Scientist: A phenylalanine on one strand of the target, 30S ribosomal protein S30 from Cyclobacteriaceae, meets this nanobody with both its ring and its backbone.

The target sequence is MNYTENYKGIKIDVQAPQVDLPDGVQAQIRKAIDKLSRFTNSINAIDLYFNISGTGKTAERILGMRVGVPGPDVFSEERGKDRWNTMLRAVTDKNIRQLQKDK

The starting nanobody is QLQLVESGGGLVQAGGSLRLSCTASGFASAMGWFRQGPGKEREFVASILGSGGFKYYADSVKGRFTISRDNAKNTLYLQMNSLKSEDTAVYYCAARAAPAGGFFRSEDFYDYWGKGTRVTVSS

Structure prediction before any mutation:
Amino acid sequence: MNYTENYKGIKIDVQAPQVDLPDGVQAQIRKAIDKLSRFTNSINAIDLYFNISGTGKTAERILGMRVGVPGPDVFSEERGKDRWNTMLRAVTDKNIRQLQKDK
Amino acid sequence: QLQLVESGGGLVQAGGSLRLSCTASGFASAMGWFRQGPGKEREFVASILGSGGFKYYADSVKGRFTISRDNAKNTLYLQMNSLKSEDTAVYYCAARAAPAGGFFRSEDFYDYWGKGTRVTVSS
């Protein structure tokens, strides 16, 4: 499932070609953007990548997020077996920590 | 410890093409190319984030260079077309394996570096 959206002037690009995303993931992405916006008002793009690595019992979920800002973009990734929405919150918090560490 | 080995550098005439390869000894959450031209600081060229879903380029190479990744072979590629003399540089493969996020256009984002491969573009 792939989709794009404009939310509050921010371009959202989601790539999940081999992943069935849970109901309400779009609302959770919007919440993540609202949370990120508390730490910078310059976000122009959010890129999200949902994938599965491996098969069977070794399969892991991979969730990557890029936060596009004027200047240095930030990127974080989560790997694991958690629910996608849990991983979305975690990768969002990782990016917030990086935005707060600002060079 | 992740190891990166570049290949494919060489001498090419302006307008020509080269393909660089970089083989990684294991998984990396992000891989990219940097280059250092004569008398210049090392600069960002391109990166691939995640499992190859998103690609980012320096403005100076957009439309001419294409980054790609073969996850089965742990190999990163840089297809360089329409080469110009200002593309002359040592090209470095870089990778990040750490889970923490960062500013992926910065050298500091990448934990592991190859030795570089030289590209010379002649008139």
């Amino acid at each position: 499932m792939n989709y794009t959206e404009n939310y509050k002037g921010i371009k959202i690009d989601v790539q999940a070609p081999q992943v069935d995303l849970p109901d309400g993931v779009q609302a959770q992405i919007r919440k993540a953007i609202d949370k990120l916006s508390r730490f910078t008002n310059s976000i122009n793009a959010i890129d999200l990548y949902f994938n599965i690595s491996g098969t069977g019992k070794t399969a892991e979920r991979i969730l990557g997020m890029r936060v596009g800002v004027p200047g240095p973009d930030v990127f974080s990734e989560e790997r694991g077996k958690d629910r996608w929405n849990t991983m979305l919150r975690a990768v969002t918090d990782k990016n917030i920590r990086q935005l707060q560490k600002d060079k | 410890q992740l190891q990166l080995v570049e290949s494919g550098g060489g001498l090419v005439q302006a307008g020509g093409s080269l393909r660089l390869s970089c083989t990684a000894s294991g998984f990396a959450s992000a891989m990219g190319w940097f280059r250092q031209g004569p008398g210049k600081e090392r600069e960002f060229v391109a990166s691939i984030l995640g499992s190859g879903g998103f690609k980012y380029y320096a403005d100076s190479v957009k439309g001419r260079f294409t980054i790609s990744r073969d996850n089965a072979k742990n190999t990163l590629y840089l297809q360089m077309n329409s080469l110009k003399s200002e593309d002359t540089a040592v090209y470095y493969c870089a990778a990040r394996a750490a889970p923490a996020g960062g500013f992926f256009r910065s050298e500091d984002f990448y934990d592991y570096w190859g030795k570089g491969t030289r590209v010379t573009v002649s008139s």

How do they fit together?

Colleague: That residue is target F75, with each chain numbered sequentially rather than by an antibody scheme. Binder L49 rests against it, and binder G102 hydrogen-bonds to its backbone. Every structure and binding effect here is a computer prediction, not a measurement.

Scientist: Binder F103 lies against target P72, V74 and D102. What does F103Y do?

Colleague: It ranks about level with the start, which remains the reference, our best design so far. Tyrosine keeps only P72, while binder L49 gains target R66, so the changes may offset each other.

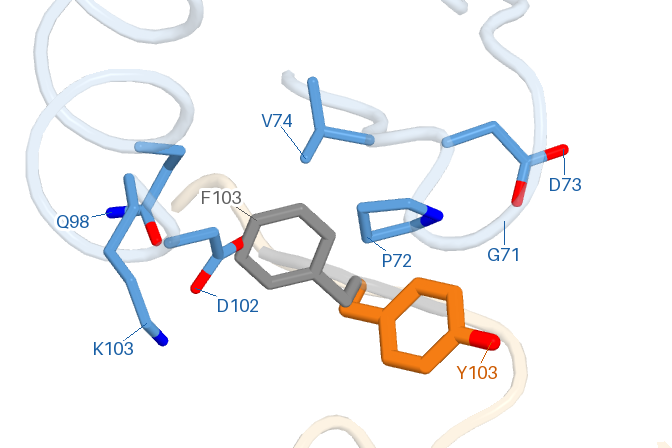
F103Y near target P72, V74 and D102, with the old side chain gray, the new one orange and target residues blue. The close-ups each come from a single predicted structure, whose polar contacts are dashed; the text counts only contacts that most of the models share.

Scientist: And replacing that same phenylalanine with arginine, F103R?

Colleague: This mutant ranks higher and becomes the reference. Arginine retains target P72 and V74 and hydrogen-bonds to the backbone of Q98. Its long stem probably preserves the packing while its tip finds a polar partner.

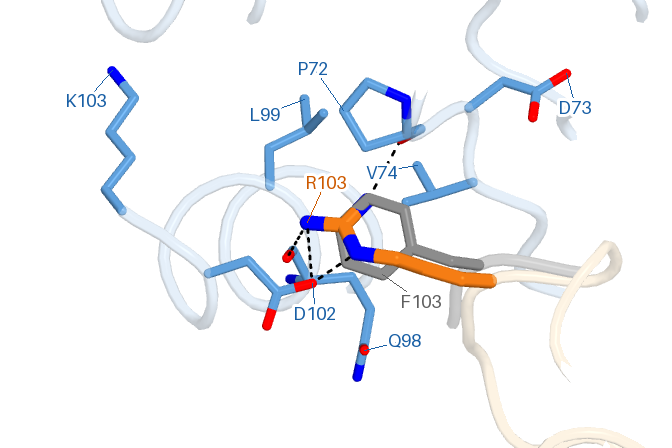
F103R beside target P72, V74 and Q98.

Scientist: Binder F104 touches target R66, D73 and V74. How does F104Y fare?

Colleague: It ranks lower. Tyrosine adds a hydrogen bond to D73 but loses V74, suggesting that a hydroxyl unsettles the ring's fit.

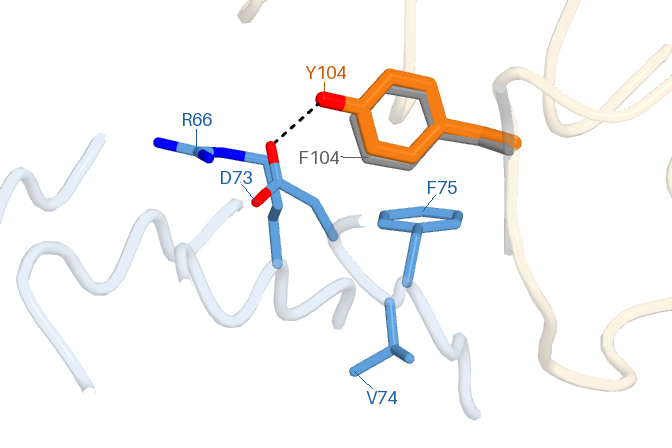
F104Y among target R66, D73, V74 and F75.

Scientist: Binder F54 spreads across target D13, Q15, D47, L48 and Y49. What about F54K?

Colleague: That ranks far lower, and the complex cannot be modelled reliably. Despite the nearby acids, this surface may need a broad ring more than a positive charge.

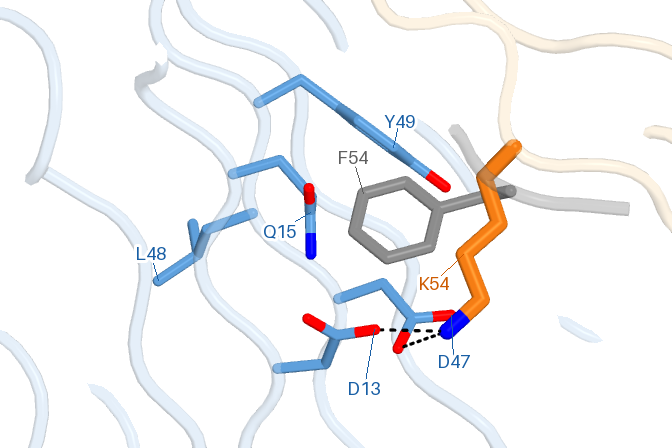
F54K with target D13, Q15, D47, L48 and Y49.

Scientist: Binder R103 contacts target P72, V74 and the Q98 backbone. What happens with R103W?

Colleague: The mutant falls far lower in rank. Tryptophan touches target V69, P72, D73, V74, L99 and K103, but the Q98 bond is gone. Its rigid bulk may fit poorly, however much surface it covers.

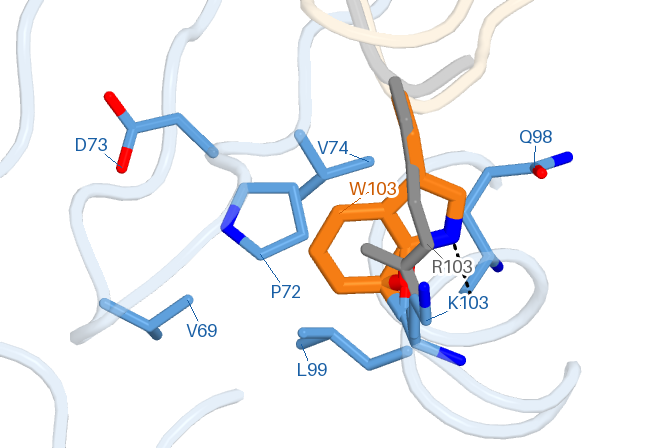
R103W amid target V69, P72, V74, Q98 and L99.

Scientist: Binder S51 hydrogen-bonds to target N51. Where does S51D land?

Colleague: Higher, so it joins F103R in the reference. Aspartate trades that bond for contact with target I62 and a salt bridge to R79. Those gains plausibly outweigh repulsion from nearby target E77, although contacts shift elsewhere too.

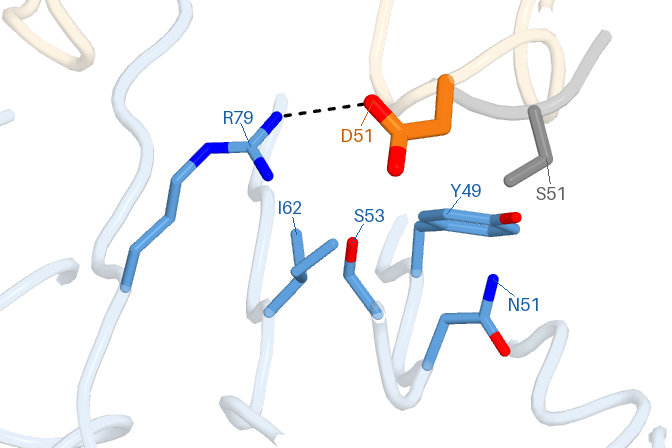
S51D near target N51, I62 and R79.

Scientist: In this reference, binder R103 touches target P72 and V74, bonds to the P72 backbone and forms a salt bridge with D102. What does R103M give?

Colleague: A lower rank. Methionine reaches P72 and D102 but makes neither polar interaction, which suggests that arginine's tip matters as well as its length.

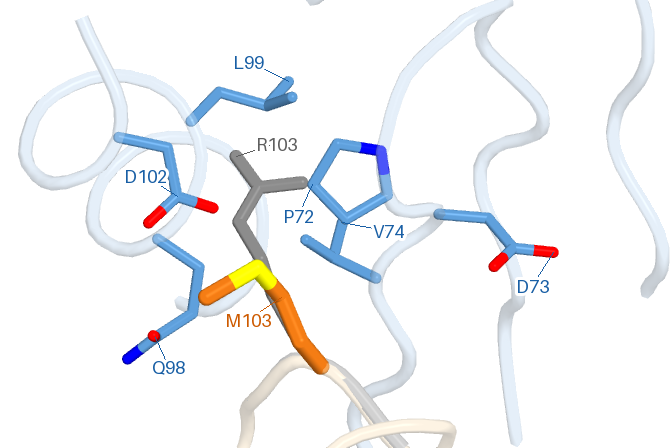
R103M beside target P72, V74 and D102.

Scientist: Binder G53 only grazes target Y49. How about G53E?

Colleague: The replacement ranks lower. Glutamate lies against target Q15 and Y49, while binder Y56 loses a hydrogen bond to target R66. The loop may depend on glycine's small size or flexibility.

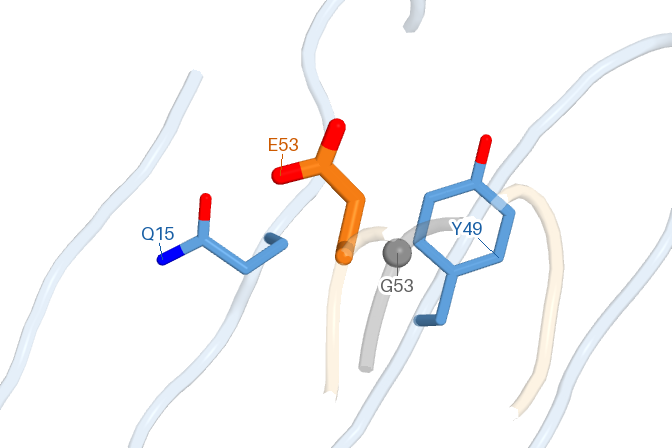
G53E next to target Q15 and Y49.

Scientist: Binder Y56 leans on target R66 and hydrogen-bonds to both it and D47. What follows from Y56E?

Colleague: It comes out lower. Glutamate forms a salt bridge with R66, but tyrosine's contacts disappear, as does the bridge from binder R105 to target D73. The new charge pair apparently cannot repay those losses.

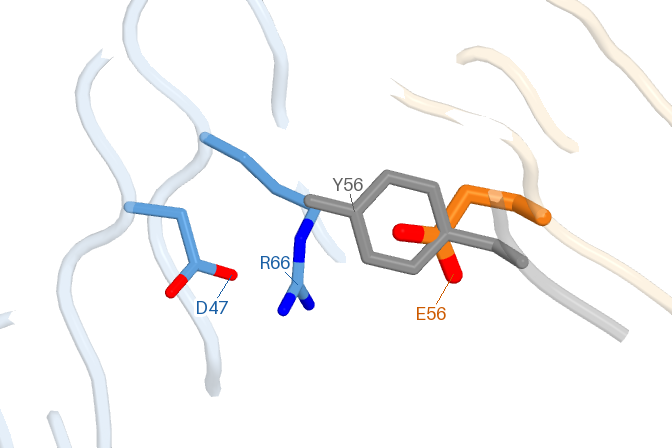
Y56E with target D47 and R66.

Scientist: Binder F54 now covers target Q15, D47, L48 and Y49. And F54T?

Colleague: This one ranks far lower. Threonine just brushes Y49 and is probably too short to span the patch that the ring covers.

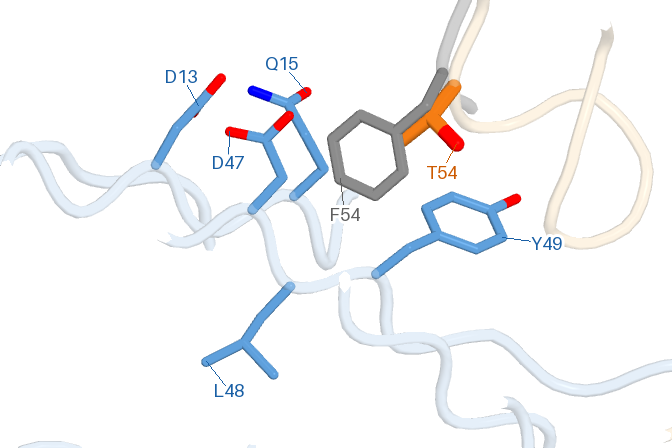
F54T near target Q15, D47, L48 and Y49.

Scientist: Binder F104 currently sits against target R66, D73 and F75. What is the result of F104N?

Colleague: The rank is far lower, with no trustworthy arrangement of the complex to inspect. A small polar amide presumably cannot supply the ring's packing.

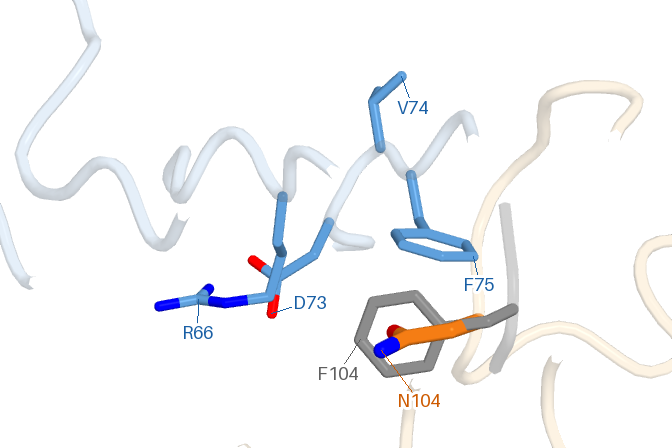
F104N with target R66, D73, V74 and F75.

Scientist: And against those same neighbors, F104M?

Colleague: It ranks lower than the reference. Methionine keeps those partners, but binder F27 and D51 lose their contacts with target R79. A flexible hydrophobic chain seems only a partial substitute for the flat ring.

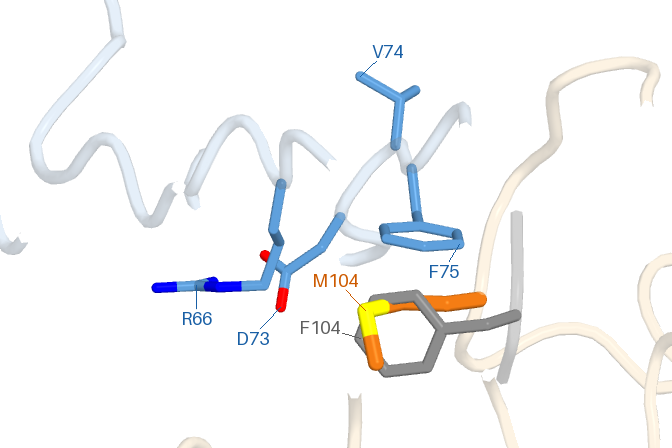
F104M among target R66, D73, V74 and F75.

Scientist: Binder P99 rests on target E77 and R79. How does P99H compare?

Colleague: The mutant places lower. Its backbone hydrogen-bonds to target K94, but proline's contacts vanish, along with the salt bridge from binder D51 to R79. That exchange probably costs more than it returns.

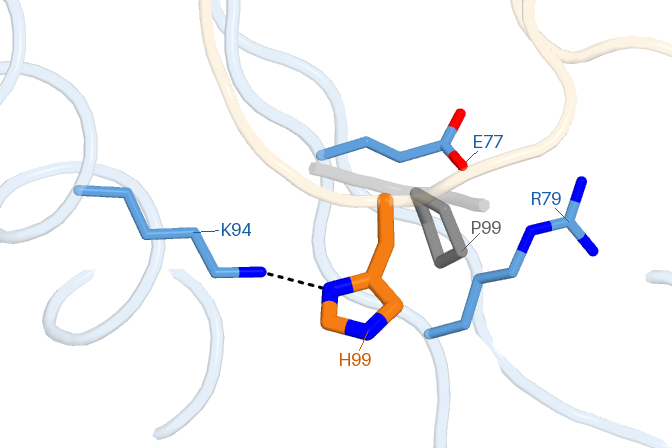
P99H near target E77, R79 and K94.

Scientist: Binder G101 makes glancing contact with target F75, S76 and Q98. What about G101S?

Colleague: It ranks higher and is carried into the reference. Serine hydrogen-bonds to S76 and Q98. Binder A100 also gains contact with target F75 and a backbone bond to E77, and binder F104 regains target V74. A small hydroxyl seems to help seat the loop along the strand.

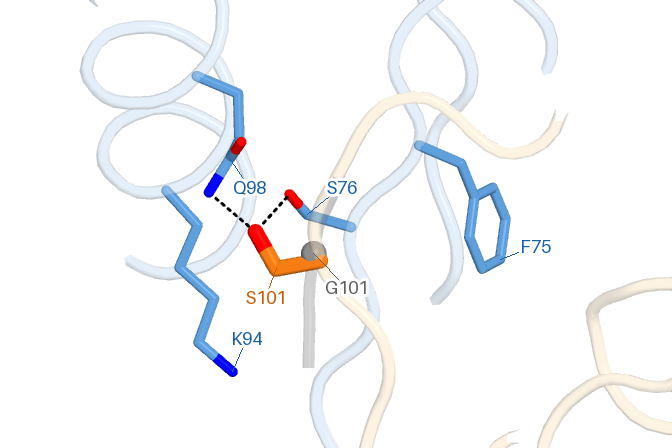
G101S beside target F75, S76, K94 and Q98.

Scientist: Binder G102 pairs backbone to backbone with target F75. What does G102Y do?

Colleague: It ranks far lower, and no dependable model of the complex emerges. With the backbones so close, there is likely no room for a large ring.

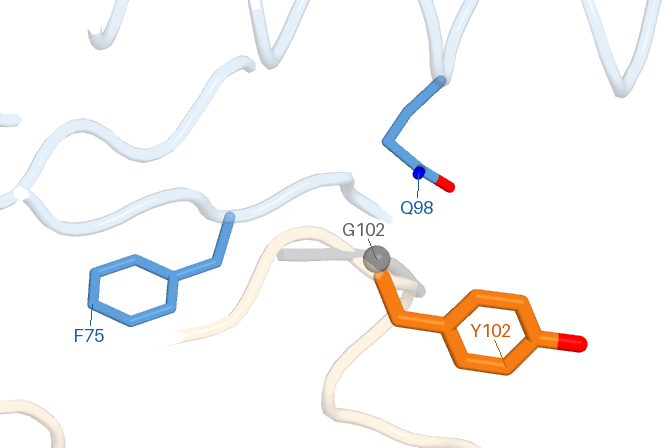
G102Y with target F75 and Q98.

Scientist: Binder P99 now only skims target E77 and R79. Where does P99T rank?

Colleague: About the same, so proline stays. Threonine settles against E77, while binder F104 loses target V74, perhaps an even trade.

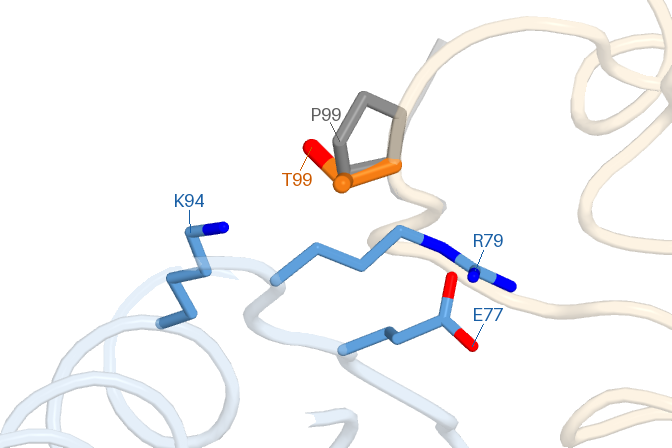
P99T near target E77, R79 and K94.

Scientist: Binder D51 bridges to target R79 while lying close to the like-charged E77. What happens with D51W?

Colleague: The rank is essentially unchanged, and aspartate stays. Tryptophan lies against target Y49, N51 and I62. That packing, with relief from repulsion, may make up for the missing salt bridge.

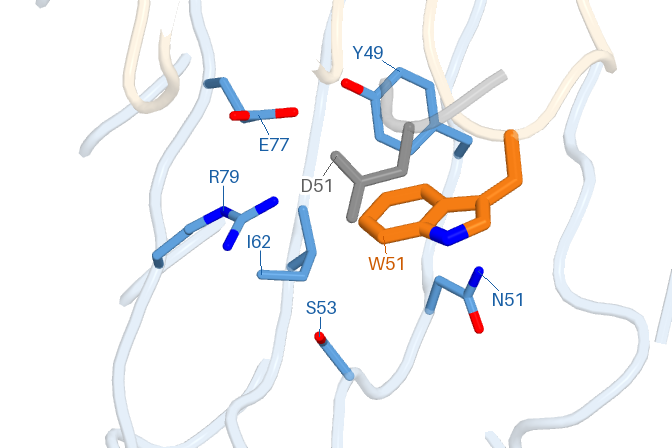
D51W amid target Y49, N51, I62, E77 and R79.

Scientist: Which design is best overall?

Colleague: The one carrying S51D/G101S/F103R. It ranks far higher than the start, and its interface is predicted with confidence.

Its sequence is QLQLVESGGGLVQAGGSLRLSCTASGFASAMGWFRQGPGKEREFVASILGDGGFKYYADSVKGRFTISRDNAKNTLYLQMNSLKSEDTAVYYCAARAAPASGRFRSEDFYDYWGKGTRVTVSS

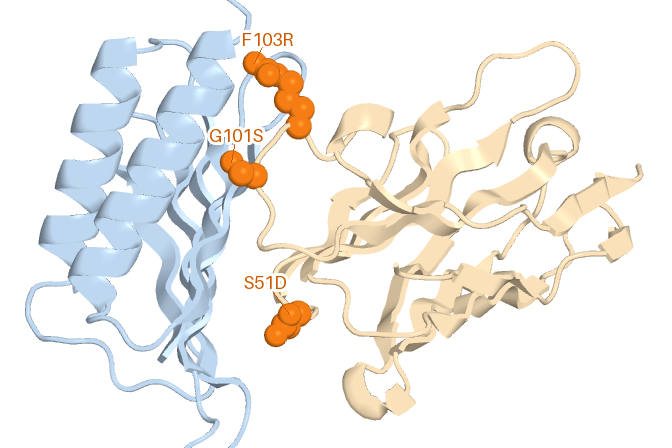
The final complex, with the target pale blue, the binder pale orange and the side chains that differ from the start as orange spheres.

Scientist: So what does this target want from a binder?

Colleague: The predictions favor a loop running closely along target D73 to E77, held by backbone hydrogen bonds. In that binder loop, they favor a small hydrogen-bonding serine at 101, glycine at 102, an arginine that both packs and bonds at 103, and phenylalanine at 104. Facing target D47, Y49 and R66, they favor the aromatic side chains of binder F54 and Y56. Binder position 51 allows more choice, with either aspartate pairing with target R79 or tryptophan packing nearby, and position 99 accepts proline or threonine.

They disfavor giving up the binder's rings at 54, 56 or 104, adding a hydroxyl at 104, and placing large side chains at 53 or 102. Histidine at 99 and tryptophan or methionine at 103 are also best avoided. A new hydrogen bond or salt bridge need not improve predicted binding if the surrounding fit suffers.